The starting design is a nanobody modelled against a transporter from Polyporales. Every structure and binding outcome here is computed, and none is measured.

Target: MKLFHRKVQPWEVVEQQSVDAVPMFTEEEQAALDIVNVYDATMSGVYVFELKKVTNLRGAVAFARKTLLQDAATKGYNIFLFEGWKVTRLRRGKQQRAEVRYWGRPAYANKPAPRRQMPPFLAMLDNRND

Starting nanobody: EVQLVESGGGLVQAGGSLRLSCAASGFTVSDYVIGWYRQAPGKQRVVVASIFLTGYTDYSNSVKGRFTISRDNAKNTVYLQMNSLKPEDTAVYYCAKVLNTLSGDYVDSDYYWGQGTQVTVSS

This is the structural model for those sequences.
Amino acid sequence: MKLFHRKVQPWEVVEQQSVDAVPMFTEEEQAALDIVNVYDATMSGVYVFELKKVTNLRGAVAFARKTLLQDAATKGYNIFLFEGWKVTRLRRGKQQRAEVRYWGRPAYANKPAPRRQMPPFLAMLDNRND
Amino acid sequence: EVQLVESGGGLVQAGGSLRLSCAASGFTVSDYVIGWYRQAPGKQRVVVASIFLTGYTDYSNSVKGRFTISRDNAKNTVYLQMNSLKPEDTAVYYCAKVLNTLSGDYVDSDYYWGQGTQVTVSS
């Protein structure tokens, strides 16, 4: 509630970018992982960031993935078989924010992934003037 | 100044209900992710429920279906309705505002906590 008779200004969407569900492993890689449990639903999370003068939205998406994986770990999962994300850049006056929705299909693998996994198609964000 | 004040805790029999309140000042609750957390004796503080800017809600598996987080923007207050309470729900309950700040590709996460309210569920 504003005390000085000012209306609350809505957040303006400046830009949106999304990546739909992307398989994170080839069929051969999935076999090598020895997957023993697949959750029958998608996990998701929504993360909000105040943006400083110089920002790289890759950092926000990477943070969202890491945080969602930590949440999945508390539930007994250690990988996502499919991942996707949506970044919404918001402005209200001089305030700038990003909202990141991240989702993945959790599973438990008995063997380690062959390489460190990252959000899919993250380079899409490098070609923006964020 | 940012403040979060929890209330509504107390002693309740198993199967009972309580409603916790988190009154906020110094910021607008609908501009931030607000979460309820709990800390049982000797345990780490863990998230129970979160409400997001859009009104989307998320719950830990241990409380899903029994607890409901909600927000009243006119009162600048977040609630946790706790039903079908069990002795294992006994804890100090905290509300928190999370502020993530992105600088370059670095994220700094700050939590602003209330003082907590004790919930005790007797068998």
């Amino acid at each position: 509630m504003k005390l000085f008779h000012r209306k609350v200004q809505p957040w303006e969407v400046v830009e949106q970018q999304s990546v739909d569900a992307v398989p994170m492993f080839t069929e051969e890689e999935q076999a090598a992982l020895d997957i023993v449990n697949v959750y029958d639903a998608t996990m998701s999370g929504v993360y909000v960031f105040e943006l400083k003068k110089v920002t790289n939205l890759r950092g926000a998406v990477a943070f969202a993935r890491k945080t969602l994986l930590q949440d999945a770990a508390t539930k007994g999962y250690n990988i996502f078989l499919f991942e996707g994300w949506k970044v919404t850049r918001l402005r209200r006056g001089k305030q700038q924010r990003a909202e990141v929705r991240y989702w993945g299909r959790p599973a438990y693998a008995n063997k380690p992934a062959p390489r460190r996994q990252m959000p899919p198609f993250l380079a899409m964000l490098d070609n923006r003037n964020d | 100044e940012v403040q979060l004040v929890e209330s509504g805790g107390g002693l309740v029999q198993a199967g009972g209900s309580l409603r916790l309140s988190c009154a906020a000042s110094g910021f607008t609750v609908s501009d931030y992710v607000i979460g309820w957390y709990r800390q049982a004796p000797g345990k780490q503080r863990v998230v129970v429920a979160s409400i997001f800017l859009t009104g989307y809600t998320d719950y830990s598996n241990s409380v899903k279906g029994r607890f409901t987080i909600s927000r009243d923007n006119a009162k600048n207050t977040v609630y946790l309705q706790m039903n079908s309470l069990k002795p294992e729900d006994t804890a100090v309950y905290y509300c928190a505002k999370v502020l993530n700040t992105l600088s370059g590709d670095y994220v700094d996460s700050d939590y602003y906590w209330g003082q907590g309210t004790q919930v005790t569920v007797s068998s």

Numbering is sequential along each chain, not by an antibody scheme. In CDR1, D31 forms a salt bridge with target R92. In CDR2, F52 and L53 rest on target strand residues V46 and V48. In CDR3, N100, L102 and G104 hydrogen-bond to the target's backbone, while V107 lies against target F49 and F63. Each variant is compared with the baseline, the best design so far.

## Variant 1

Is the nanobody predicted to bind better with D31→Y, F52→L, G104→Y and S109→M?

No, far worse, and the complex has no reliable pose. Tyrosine cannot keep D31's salt bridge to target R92, and replacing flexible G104 may disturb its backbone bonds to target V54 and N56. No single edit can be blamed.

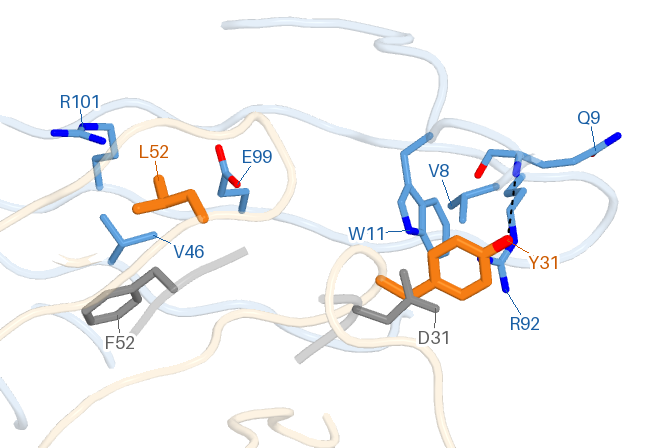
D31→Y and F52→L, old side chains gray and new ones orange, with target residues including W11, V46 and R92 in blue. Dashes in these pictures mark polar contacts in a single prediction; some don't hold up in repeat predictions, and the text doesn't count them.

## Variant 2

Is predicted binding gained or reduced with V107→W?

Greatly reduced. Valine sits against target F49 and F63, and a bulky indole may be hard to accommodate in this design, but the new placement is too uncertain to tell.

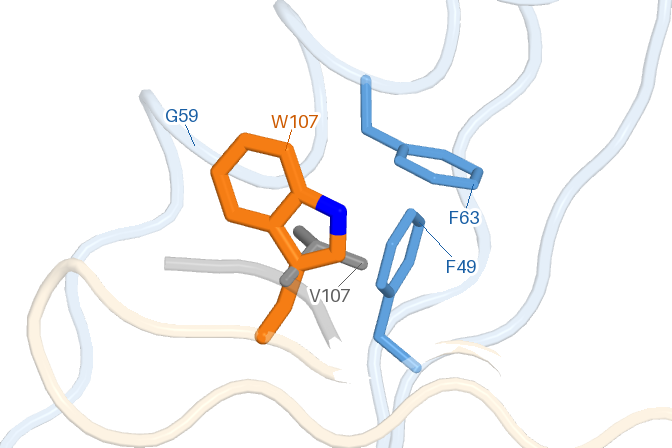
V107→W with target F49, G59 and F63.

## Variant 3

Following L53→M, T101→S, L102→R and D105→M, how does the nanobody compare with the baseline?

It is predicted to bind far worse, with no dependable pose. Among other possible causes, arginine brings charge where L102 nestles against target L51 and L57.

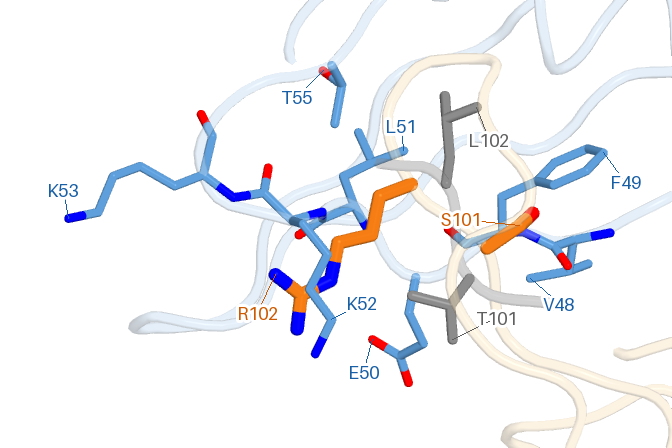
L102→R and T101→S, laid onto the baseline pose, with target E50, L51, K52 and T55.

## Variant 4

If we swap in V107→M, does the modelled hold change?

Yes, it weakens sharply. Methionine is hydrophobic too, so that property alone seems insufficient beside target F49 and F63. No trustworthy pose emerges to show why.

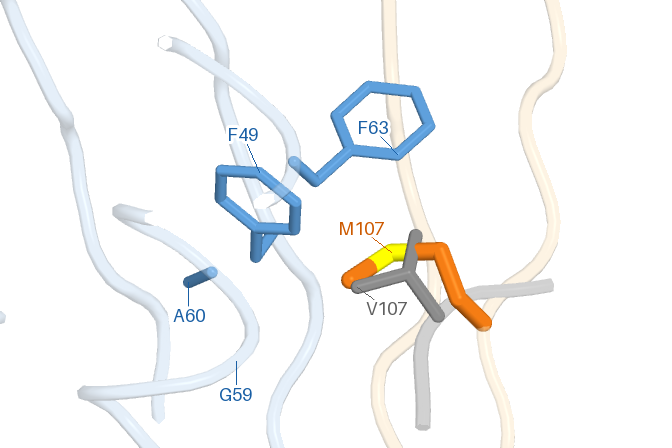
V107→M with target F49, G59, A60 and F63.

## Variant 5

Should the nanobody bind better with Y56→F, T101→I, L102→I and V107→A?

No, the prediction is far worse, and the pose is unsettled. Alanine offers target F49 and F63 less surface, while isoleucine's branching might disturb L102's backbone bonds to target E50 and K52. These effects cannot be separated.

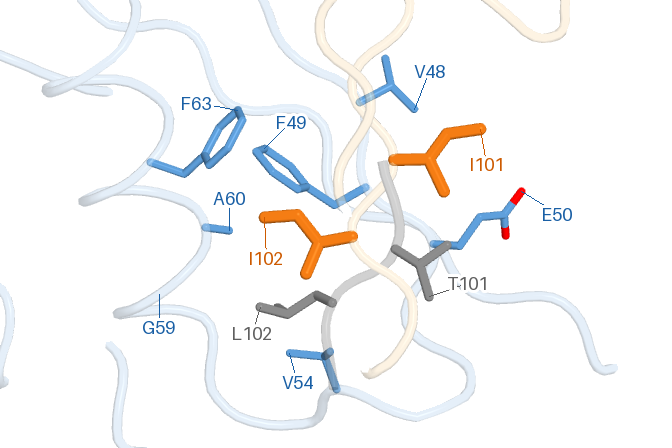
L102→I and T101→I with target F49, E50 and V54.

## Variant 6

Is computed binding gained or reduced with F52→P, Y56→I and Y106→F?

Gained, by a large margin, and all three edits enter the baseline. P52 keeps the contact with target V46 and adds target E99. Where Y56 only grazes target V46, I56 lies against target R101 and hydrogen-bonds to it through the backbone. Binder T54 and D58 gain hydrogen bonds to target E99 and S44, respectively.

Smaller side chains plausibly let CDR2 settle against the strands. Position 106 has no lasting contact before or after, though no edit is tested alone.

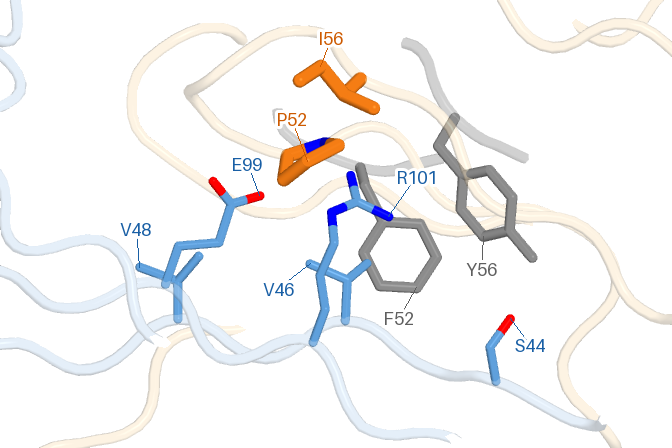
F52→P and Y56→I with target S44, V46, E99 and R101.

## Variant 7

After D31→I, T57→W, N100→K and V107→W, how does binding compare with the baseline?

It is predicted to be far worse, without a reliable pose. Isoleucine cannot supply D31's salt bridge to target R92 or its hydrogen bond to target W11. Lysine replaces N100's compact amide, which bonds to the backbone of target V48. Either loss could matter.

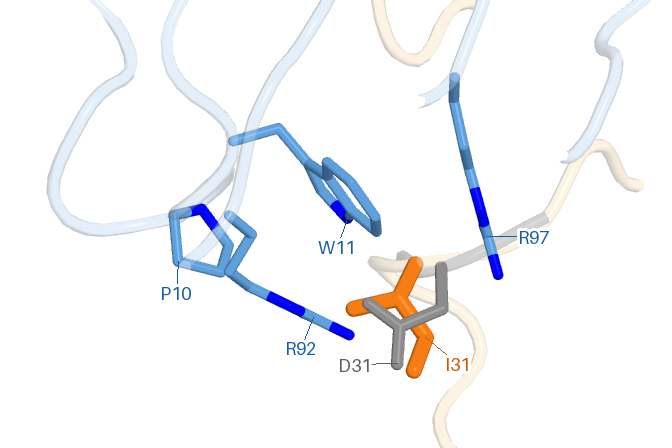
D31→I, laid onto the baseline pose, with target W11, R92 and R97.

## Variant 8

If we swap V107→W alone into this baseline, does the nanobody hold on differently?

Yes, it is predicted to hold better, and the edit is kept. Tryptophan retains valine's contacts with target F49 and F63 and adds target E50, L51, N56, G59 and A60, spanning strand and helix. That apparently outweighs lost contacts at binder T101 and L102, including L102's backbone bond to target E50.

The same edit does badly in variant 2. Perhaps the remodelled CDR2 now anchors the nanobody while CDR3 adjusts.

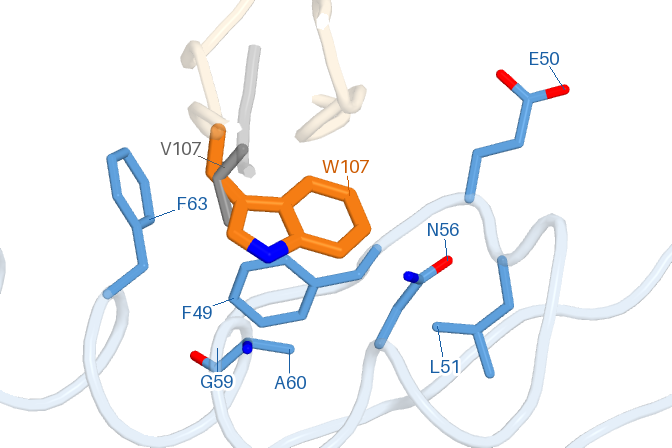
V107→W with target F49, L51, G59, A60 and F63.

## Variant 9

Is better binding expected with T28→W, D31→W, L53→R and L99→Y?

No, far worse, and the nanobody cannot be placed with confidence. Plausible costs are the loss of D31's salt bridge and a new charge where L53 meets nonpolar target W11, V48 and L90.

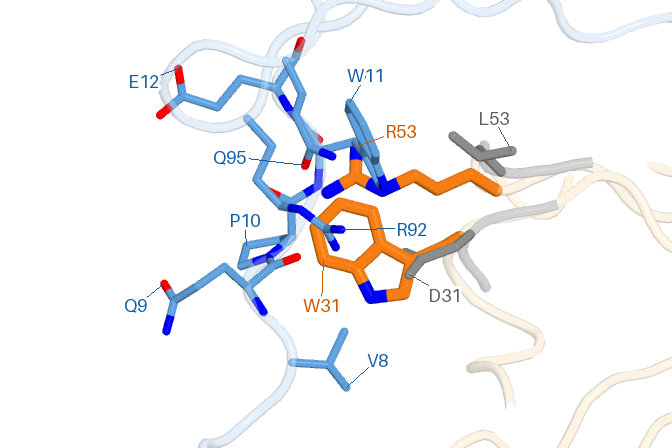
D31→W and L53→R, laid onto the baseline pose, with target W11, E12 and R92.

## Variant 10

Is modelled binding gained or reduced with P52→F, I56→Y, D58→R and L99→D?

Much reduced, leaving no credible pose. Besides restoring the CDR2 aromatics, this turns D58's salt bridge with target R101 into likely repulsion. It also puts an acid where L99 touches target V48, F49 and acidic E50.

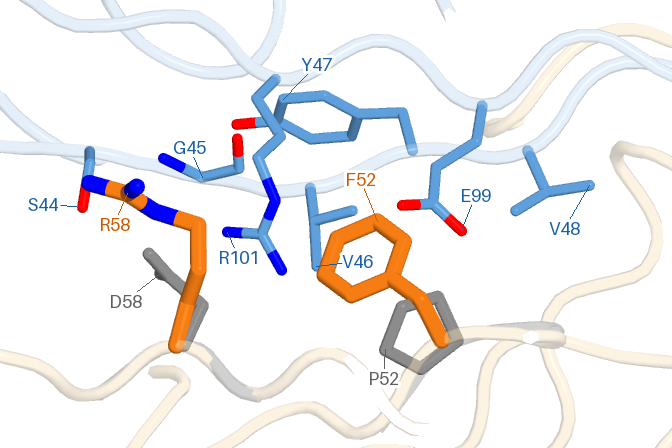
D58→R and P52→F, laid onto the baseline pose, with target S44, V46 and R101.

## Variant 11

Following L53→I, S103→N, D108→E and D110→E, how does the nanobody compare?

It is predicted to bind better than the baseline, and all four edits carry forward. I53 keeps leucine's contacts with target W11, V48 and L90 and adds a backbone hydrogen bond to target E99. Positions 103 and 110 still make no steady contact, and 108 still skims target F63. That points to I53, although it is not isolated.

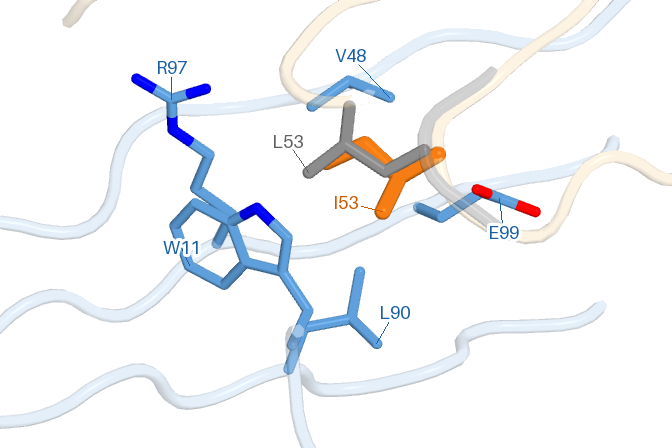
L53→I with target W11, V48, L90 and E99.

## Variant 12

With Y32→N swapped in, is the predicted hold any different?

Yes, it weakens. Both residues only brush target R97, so local contacts explain little. Binder D58 loses contact with target V46, suggesting an indirect shift.

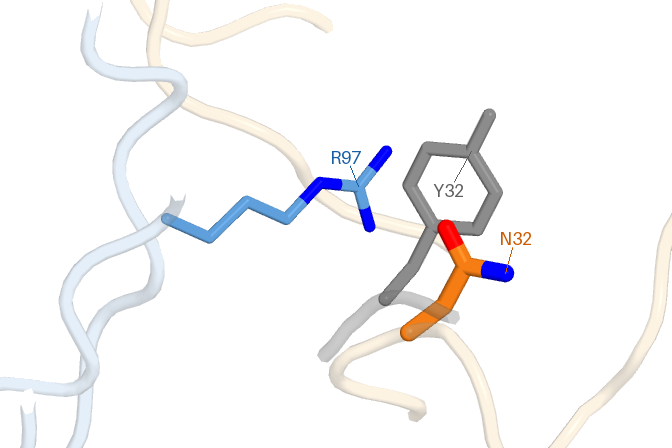
Y32→N with target R97.

## Variant 13

Does the modelled nanobody bind better with W107→K?

No, far worse. Tryptophan covers target F49, E50, L51, G59, A60 and F63, whereas lysine reaches only F63. Binder L102 picks up target A60, but D58 slips off target G45 and V46. A slender, charged chain seems a poor substitute for a broad ring on this mostly nonpolar patch.

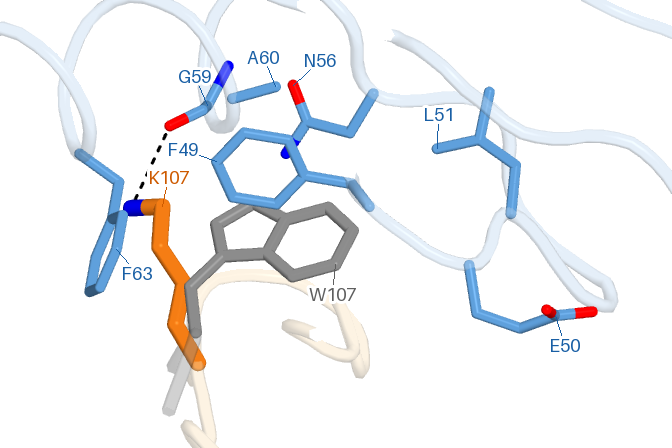
W107→K with target F49, L51, A60 and F63.

## Variant 14

Is predicted binding gained or reduced with V33→L, I53→R, I56→E and S109→T?

Greatly reduced, and the pose is unresolved. As in variant 9, arginine at 53 may suit target W11, V48 and L90 poorly. Leucine could also crowd V33's place against target Y47 and V48.

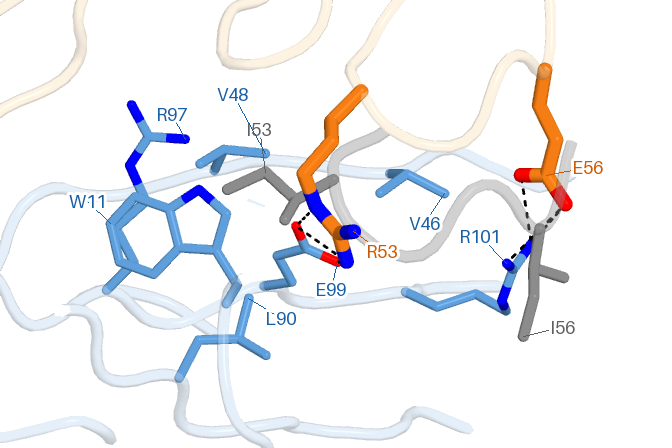
I53→R and I56→E with target W11, V48, L90 and R101.

## Variant 15

After I53→L, D58→R, L99→D and W107→F, how does the nanobody stand against the baseline?

Its computed binding is far worse, with no convincing placement. The charge changes from variant 10 recur, facing target R101 and E50, and phenylalanine probably covers less of W107's patch. Their separate costs remain unknown.

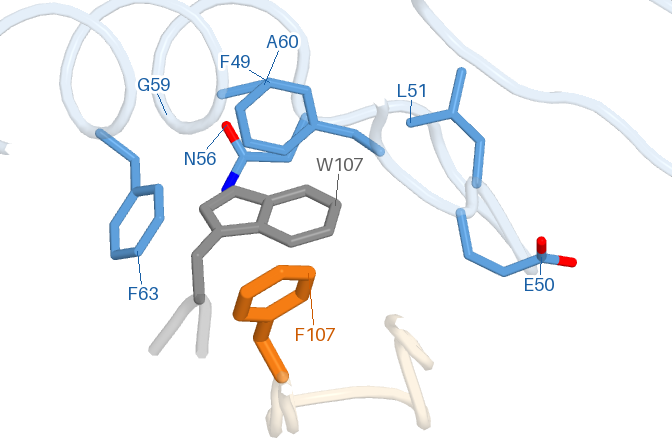
W107→F, laid onto the baseline pose, with target F49, L51 and F63.

## Variant 16

If we swap in E108→V, does the nanobody hold on any differently?

Not really; predicted binding is about the same, and the baseline stays. Either side chain only grazes target F63, so its chemistry seems to matter little.

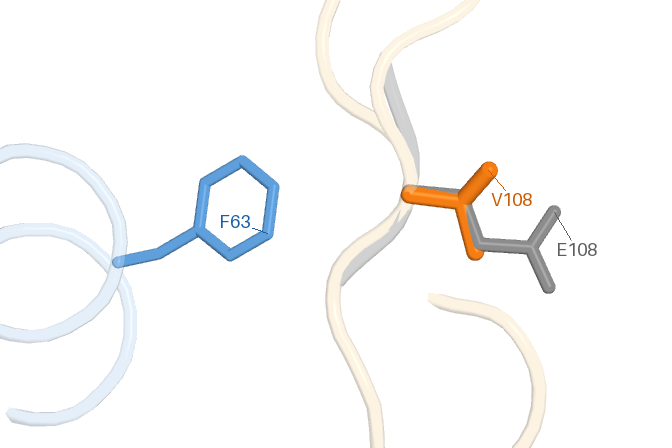
E108→V with target F63.

## The resulting design

The best design is variant 11, predicted to bind far better than the start. It carries F52→P, L53→I, Y56→I, S103→N, Y106→F, V107→W, D108→E and D110→E.

Final nanobody: EVQLVESGGGLVQAGGSLRLSCAASGFTVSDYVIGWYRQAPGKQRVVVASIPITGITDYSNSVKGRFTISRDNAKNTVYLQMNSLKPEDTAVYYCAKVLNTLNGDFWESEYYWGQGTQVTVSS

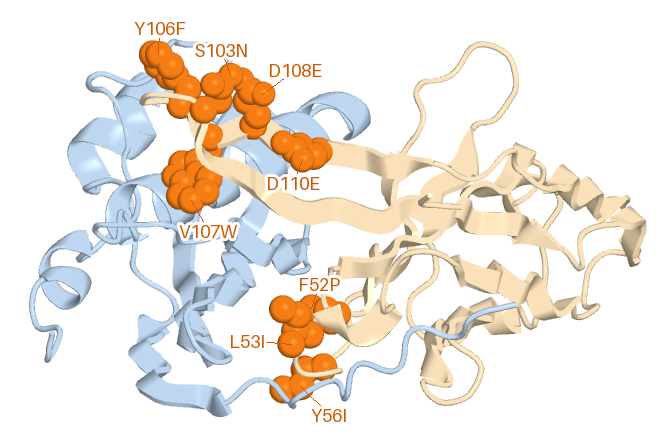
The final complex, target pale blue and nanobody pale orange, with side chains that differ from the start as orange spheres.

The predictions favor a compact CDR2 against the target's strands: P52 on target V46, hydrophobic I53 against target W11, V48 and L90, and T54 and I56 hydrogen-bonding to target E99 and R101. They favor keeping the acids D31 and D58 opposite target R92 and R101, nonpolar V33 and L99 beside target V48, and N100's small amide along the target backbone. With that CDR2 in place, they prefer tryptophan at 107, spread between target F49 and F63.

They disfavor lysine at 107 and asparagine at 32. Less certainly, since these edits come in groups, they argue against charge at 53, 99 or 100, removing the acids at 31 and 58, and restoring the aromatics at 52 and 56.